The target was a lipoprotein, possibly a single domain of it, with this sequence: MAAVLVGQFHARDAEGRVYSVHEFQESDPAQGDLAGSAPTTTYKLAIGDRVEKLEGDEFKLIQSGTILVRESQTTLAS

The starting antibody Fv, with heavy (HC) and light (LC) chains each numbered sequentially, was: VH: QVQLVQSGAEMKKPGASVKVSCKASGYNFNTYNIHWVRQAPGQGLEWMGWIFPLDGDTNYAQKFQDWVTMTRDTSINTAYMELRLRSDDTAVYYCARIRYSKQQYGYDDWGQGTLVTVSS VL: DIQMTQSPSFLSASVGDRVTITCRASQGIYDLLAWYQQKPGKAPKLLIYAADNLQRGVPSRFGGSGSGTEFTLTISSLQPEDFATYYCQQHDSLPGTFGPGTKVEIK

In silico complex, binder last:
Amino acid sequence: MAAVLVGQFHARDAEGRVYSVHEFQESDPAQGDLAGSAPTTTYKLAIGDRVEKLEGDEFKLIQSGTILVRESQTTLAS
Amino acid sequence: QVQLVQSGAEMKKPGASVKVSCKASGYNFNTYNIHWVRQAPGQGLEWMGWIFPLDGDTNYAQKFQDWVTMTRDTSINTAYMELRLRSDDTAVYYCARIRYSKQQYGYDDWGQGTLVTVSS
Amino acid sequence: DIQMTQSPSFLSASVGDRVTITCRASQGIYDLLAWYQQKPGKAPKLLIYAADNLQRGVPSRFGGSGSGTEFTLTISSLQPEDFATYYCQQHDSLPGTFGPGTKVEIK
């Protein structure tokens, strides 16, 4: 089941390399379609690499463990 | 040694479907995306989508959203791309593994390509 | 979708020449750009990632530069085996758009 792209932002690792993180929402019936339940949000790079949201503006590339810090002001219009 | 081996060429009519396979070896199939990219004769490359084999999650380019289905069978390390064909879908279809690193890679390992010819 | 263009569409050059290929994006993509080489009848091969990083095993005569909207691939001394079509691809936004390609012939 494909998730819907709802946002995009840029983030940087400790070496200053830029990553484009894409925000997806899933309408999982177990989580999203009941009254008032929030949809599941997932994060991926454009090439599909998995990203985990941490606290605040921090994110993690799951496979490598690399910590990314979100830059402000980049969003994908829905 | 990483290898992606695709199924053989296909000849089809418009309205039929084709299912191209991509068998992976030499790495942990479950934990890397498989991308599908096509190339019409004499034309450039066109990204179609990816699948993550561990959980089967997919993302399709909008152009293909209603026409393509990407699946996998983790027991035989094989990804599949099924496309409901139209007359302009003649192309070579590639599977590719993207290997992520801290430096961010583009496409890294490629199958040999599968020619799908659509003729009426 | 981000539009990618390449120039020239075609070039012919002699062995030993310096060759430069340009790729332009319709909006800023930071350094999120890769270069590929494709020989006739073969799958593409990654040369450069993140604008200026050489992929493992790629000869040092290949180099990349640029950021934002304009990027270049340079071959410092063209070799006979460099006959191919070269594609850029942006990785900033889905879908990951390819450029239309630049065909290089050795002459």

All structures and outcomes were computed, with each effect judged by comparing predicted interfaces rather than by experiment.

The first variant combined HC Y32G, HC N59T, LC Y30D and LC Y49T. HC Tyr32 had rested against target Gln63 and LC Tyr30 against His10 and Val18, while HC Asn59 and LC Tyr49 had grazed Phe24 and Arg17, respectively (residues without a chain label are the target's). The variant ranked worse than its parent, the starting design. LC Asp30 formed a salt bridge with Arg12 and kept Val18 but lost His10, and the other three new residues made no lasting contact. HC Tyr100 and HC Tyr105 moved onto the target, but these gains apparently did not offset the lost packing. No single change could be blamed.

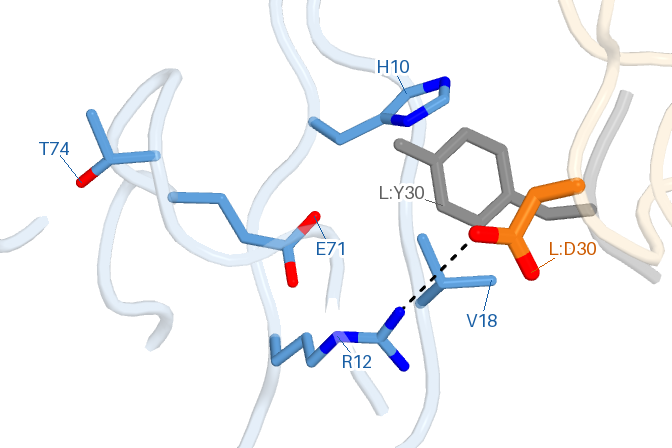
LC Y30D with target His10, Arg12, Val18 and Glu71; in the close-ups, the old side chain is gray, the new one orange and the target's residues blue. In every panel, a dashed line is a polar contact in that particular model; some don't hold up in repeat predictions, and the text doesn't count them.

HC D57E lengthened an acidic side chain in CDR-H2 that had formed salt bridges with Lys44 and Arg50. The ranking hardly moved, and the parent was retained. HC Glu57 kept both bridges but also came near the like-charged Glu26. Either acid seemed able to serve this basic patch, with no advantage from the extra reach.

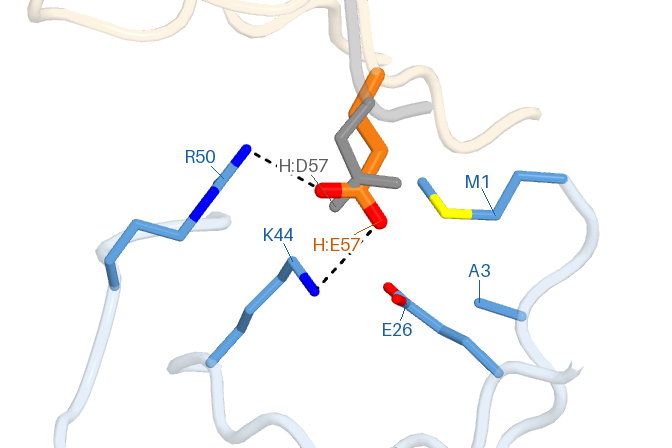
HC D57E with target Glu26, Lys44 and Arg50.

The next variant carried HC Q103G, HC Q104S and HC Y105Q in CDR-H3, together with LC S93N in CDR-L3. None of the three original HC residues had engaged the target consistently, whereas LC Ser93 had hydrogen-bonded to Gln8. This combination ranked better and became the parent. HC Gln105 now lay against Ile47, HC Gly103 brushed Arg17 and Tyr19, and HC Ser104 remained free. LC Asn93 preserved the bond to Gln8. Smaller side chains may have let CDR-H3 settle closer to the target, although the four contributions could not be separated.

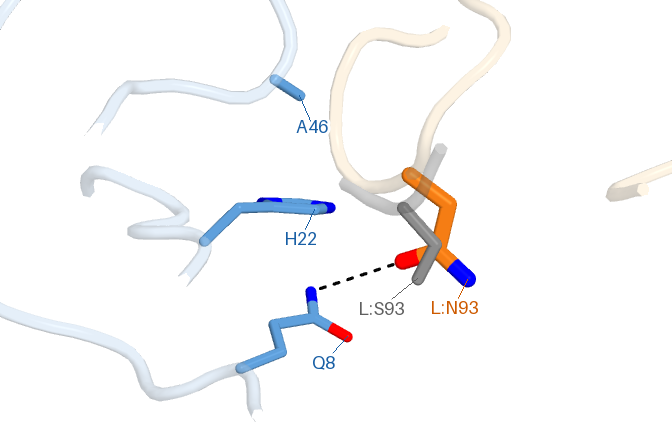
LC S93N with target Gln8, His22 and Ala46.

In CDR-H2, HC W50F reduced an aromatic side chain that had covered Lys44 and Gly48. The result ranked level with the parent and was not carried forward. HC Phe50 held on to Gly48 but no longer reached Lys44, suggesting that the latter contact added little in this setting.

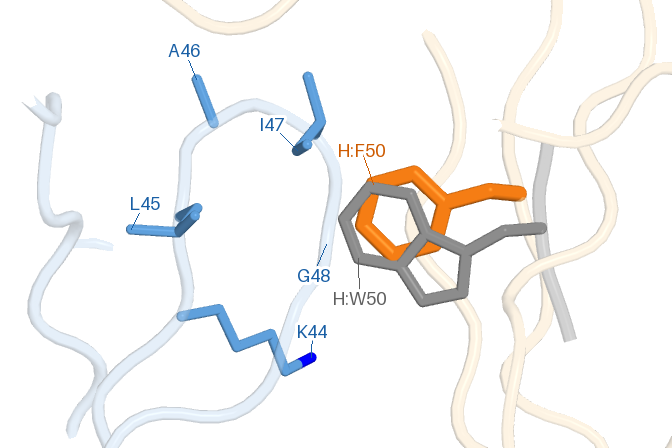
HC W50F with target Lys44 through Gly48.

HC Y32N replaced the CDR-H1 tyrosine that, in the current parent, both lay against Gln63 and hydrogen-bonded to it. There was no appreciable difference in rank, so the tyrosine stayed. HC Asn32 made only glancing contact with Gln63, which implied that the interface depended little on this pairing.

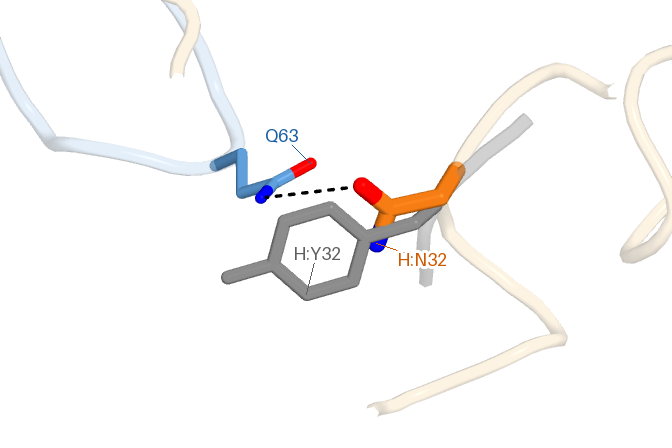
HC Y32N with target Gln63.

LC Y30R put a positive charge in place of the CDR-L1 ring that had spanned His10 and Val18. It ranked far worse than the parent. LC Arg30 kept His10 and formed a salt bridge with Glu71, but it left Val18 and sat close to Arg12. Charge repulsion and lost hydrophobic contact probably outweighed both the bridge and the contacts gained elsewhere, between HC Asn33 and Asp49 and between HC Tyr100 and Leu45 and Leu61.

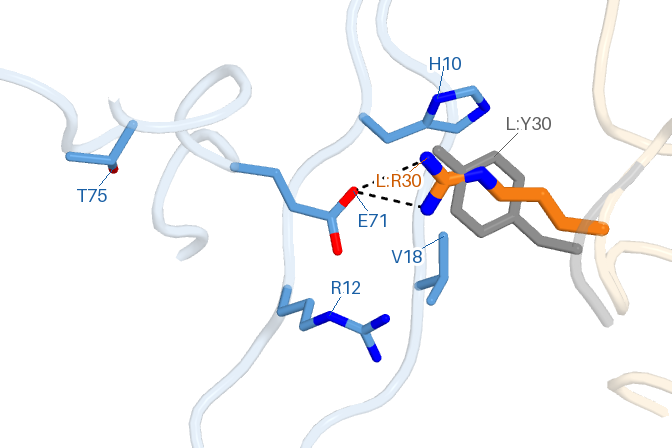
LC Y30R with target His10, Arg12, Val18 and Glu71.

Nearby, LC L32V shortened another side chain that had rested on Val18. The parent ranked better than this variant and was kept. LC Val32 scarcely reached Val18, and LC Asp92 lost a hydrogen bond to Ser20, although LC Asp92 gained packing with His10 and the LC Leu94 backbone bonded to His22. Leucine's length and shape probably helped both to cover Val18 and to keep the adjacent CDR-L3 in place.

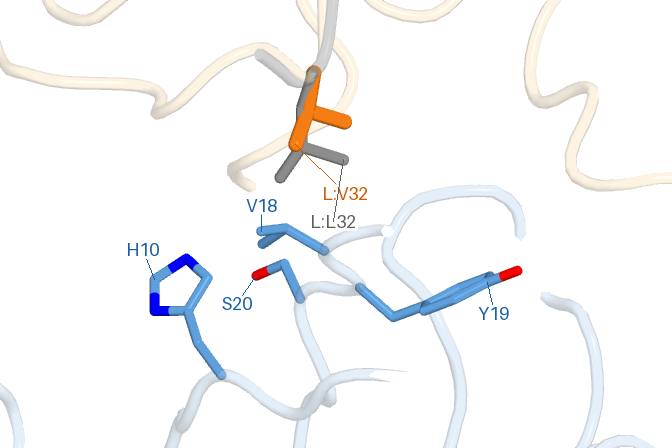
LC L32V with target His10, Val18, Tyr19 and Ser20.

HC G103E added an acidic side chain where glycine had lightly contacted Arg17 and Tyr19. The change ranked worse and was dropped. HC Glu103 formed no salt bridge with Arg17 and had no stable partner at all, while HC Tyr100 moved against Tyr19 and Leu45. The loop may have rearranged to accommodate the charge, but the contacts did not clearly explain the decline.

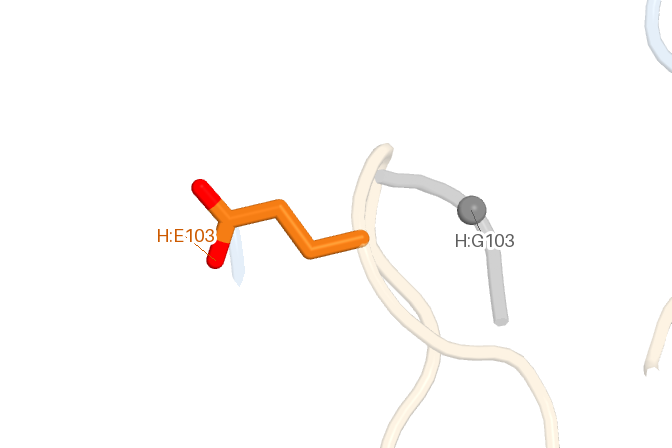
HC G103E, with the old binder laid onto the new pose and no target residue close enough to be drawn.

Four aliphatic replacements followed together: HC Y32V, HC I98V, HC Y100V and LC Y30L. HC Tyr32 had engaged Gln63, HC Ile98 had contacted Ile47, and LC Tyr30 had covered His10 and Val18; HC Tyr100 had lacked a regular partner. The variant ranked about the same as the parent, which remained in place. HC Val32, HC Val98 and LC Leu30 all preserved their predecessors' packing. The hydrogen bond from HC position 32 to Gln63 was lost, but the HC Val98 backbone supplied another, and HC Val100 met Leu45 and Asp49. Aliphatic side chains thus appeared adequate at these sites, though gains and losses may have cancelled.

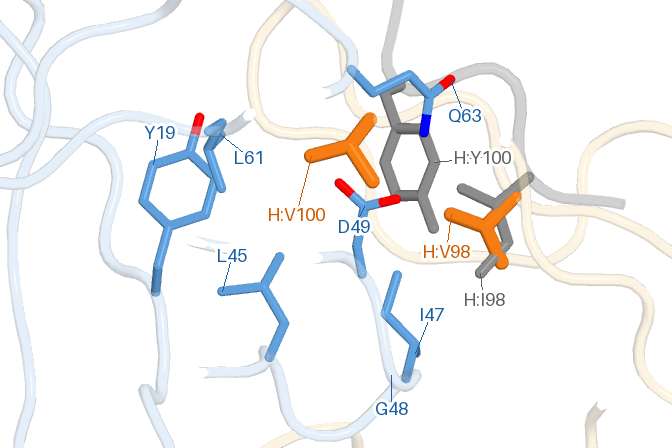
HC Y100V and HC I98V with target Leu45, Ile47, Asp49 and Gln63.

Another variant brought together HC F52W, HC D57Y, HC N59V and HC Y100G. In the parent, HC Phe52 had leaned on Arg50, HC Asp57 had paired with Lys44 and Arg50, HC Asn59 had grazed Phe24, and HC Tyr100 had been unengaged. These changes ranked worse as a group and were discarded. HC Trp52 still met Arg50, HC Val59 fitted more closely against Phe24, and HC Gly100 skimmed Asp49 and Gln63. HC Tyr57 lay against Ala3 and Lys44 but could not form the salt bridges. Their loss was a plausible cause, though it was not tested alone.

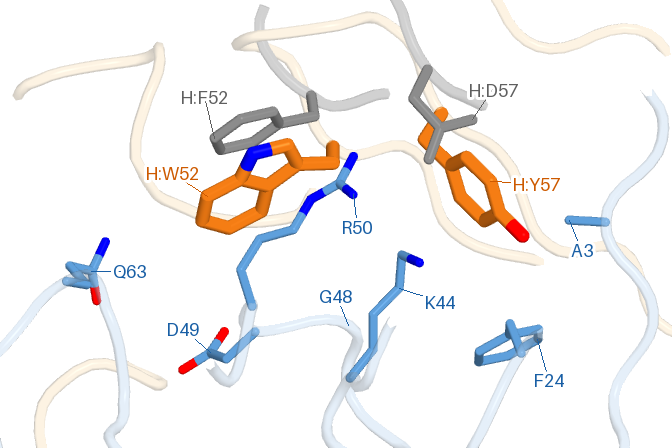
HC D57Y and HC F52W with target Ala3, Phe24, Lys44 and Arg50.

HC G103V placed a branched, uncharged side chain at the glycine that had brushed Arg17 and Tyr19. The ranking was essentially unchanged, and the parent stood. HC Val103 settled against Arg17, and HC Lys102 picked up Thr66. Glycine was evidently not required here, so the earlier result with glutamate more likely reflected its charge or length.

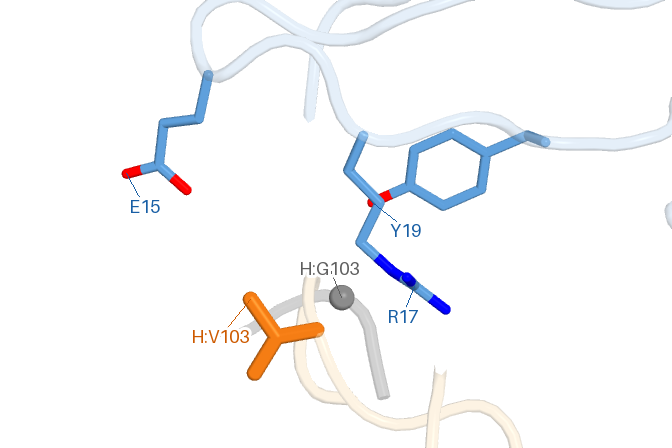
HC G103V with target Glu15, Arg17 and Tyr19.

HC Y32D was then combined with LC Y30F, LC L32I and LC N53Y. The original residues had contacted Gln63 (HC Tyr32), His10 and Val18 (LC Tyr30), Val18 (LC Leu32) and, marginally, Arg17 (LC Asn53). This set ranked worse than the parent. LC Phe30 kept both partners, and LC Ile32 added Tyr19 and Ser20 to its contact with Val18. HC Asp32 only grazed Gln63, and LC Tyr53 found no steady partner. The contacts offered no clear explanation, particularly as a similar retreat from Gln63 had been tolerated with HC Y32N.

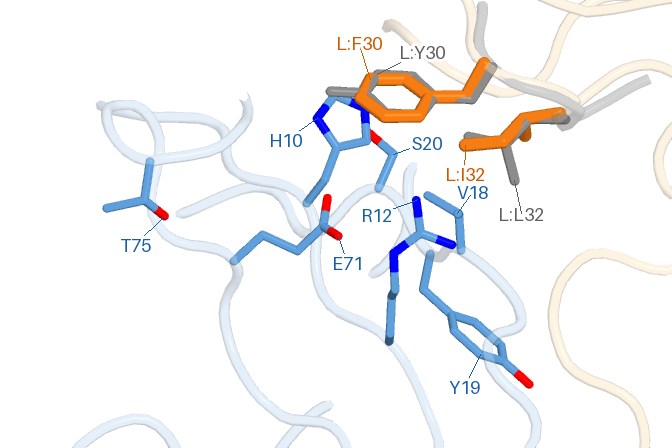
LC Y30F and LC L32I with target His10, Val18, Tyr19 and Ser20.

The following variant contained HC D57V, HC Y100R, HC Q105E and LC Y30H. HC Asp57 had bridged Lys44 and Arg50, HC Tyr100 had made no consistent contact, HC Gln105 had touched Ile47, and LC Tyr30 had lain over His10 and Val18. It ranked far worse and was set aside. HC Val57 traded the salt bridges for contact with Met1 and Glu26, and HC Glu105 left Ile47. LC His30 kept its partners and HC Arg100 hydrogen-bonded to Gln63, but the LC Asp92 backbone and LC Asn93 lost their bonds to Gln8. Losses across both chains probably added up, with no change identifiable as the main cause.

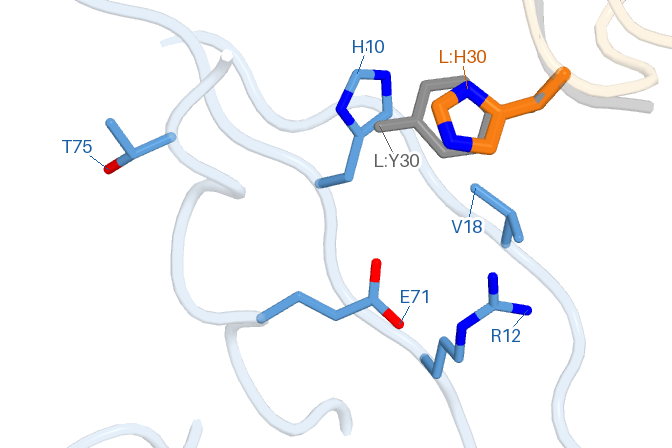
LC Y30H with target His10, Arg12 and Val18.

LC L32Q exchanged the leucine against Val18 for a polar residue of similar size. The variant ranked worse, leaving the parent as it was. LC Gln32 stayed on Val18 and even hydrogen-bonded to its backbone, yet LC Asp92 lost a bond to Ser20, as it had with LC L32V. The shared loss suggested that leucine supported the neighbouring CDR-L3 contacts, and that a new polar bond did not make up for its hydrophobic fit.

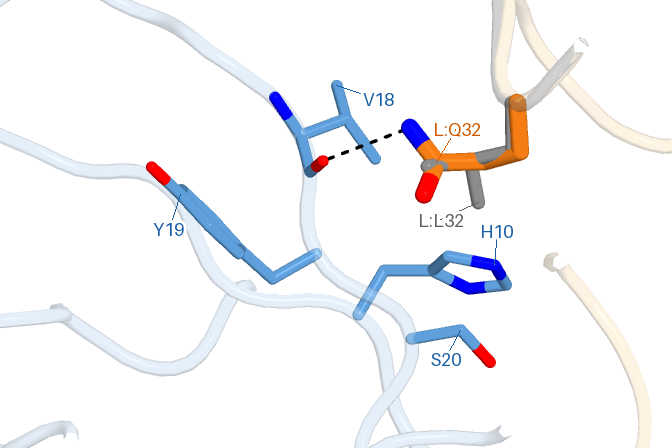
LC L32Q with target His10, Val18, Tyr19 and Ser20.

LC G96L added a hydrophobic side chain in CDR-L3, where glycine had made no lasting contact. It ranked better than the parent and was adopted. LC Leu96 nestled against Ala46 and Ile47, and HC Trp50 gained a hydrogen bond to the Ala46 backbone. The leucine probably filled a gap beside this nonpolar target loop and helped seat it between the two chains.

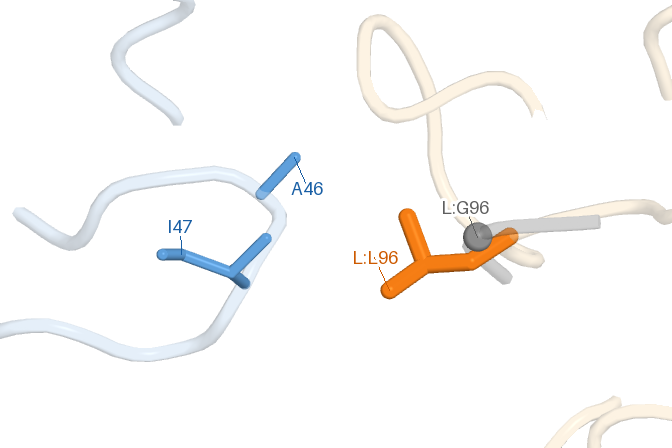
LC G96L with target Ala46 and Ile47.

This last variant was the best overall, carrying HC Q103G, HC Q104S, HC Y105Q, LC S93N and LC G96L. It ranked far better than the starting design, and its interface was predicted with confidence. Its sequence was: VH: QVQLVQSGAEMKKPGASVKVSCKASGYNFNTYNIHWVRQAPGQGLEWMGWIFPLDGDTNYAQKFQDWVTMTRDTSINTAYMELRLRSDDTAVYYCARIRYSKGSQGYDDWGQGTLVTVSS VL: DIQMTQSPSFLSASVGDRVTITCRASQGIYDLLAWYQQKPGKAPKLLIYAADNLQRGVPSRFGGSGSGTEFTLTISSLQPEDFATYYCQQHDNLPLTFGPGTKVEIK

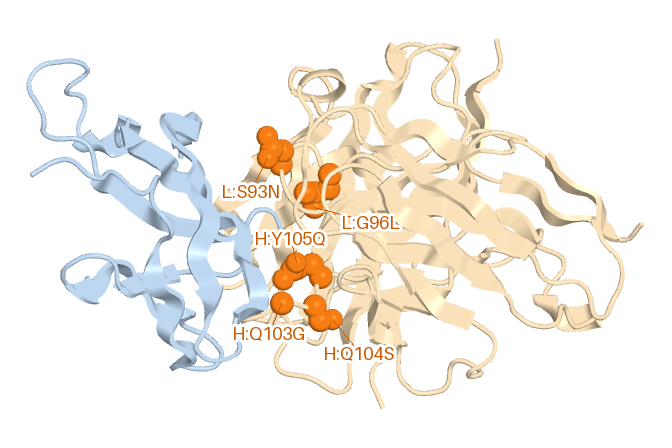
The final complex, with the target pale blue, the binder pale orange and the side chains that differ from the start shown as orange spheres.

Taken together, the predictions favored a close fit around the target's Ala46–Gly48 loop. LC Leu96 was the only improvement traced to a single change, and it joined LC His91 and HC Trp50, Ile98 and Gln105 around Ile47, while HC Asn33 and HC His35 hydrogen-bonded to the loop's backbone. Phenylalanine also served at HC 50. The basic Lys44 and Arg50 appeared to call for an acid at HC 57, either aspartate or glutamate. The His10 and Val18 surface suited tyrosine, or possibly leucine, at LC 30 and leucine at LC 32, beside the hydrogen bonds from LC Asp92 and LC Asn93 to Gln8, His10 and Ser20. HC 32 was more permissive, and HC 103 accepted glycine or valine.

The predictions disfavored charge at LC 30, especially arginine next to Arg12, as well as a shorter or polar side chain at LC 32 and glutamate at HC 103. Removing the acid at HC 57 also looked unfavorable, although it was tried only alongside other changes. A new salt bridge or hydrogen bond was not enough to improve a variant that gave up established hydrophobic packing.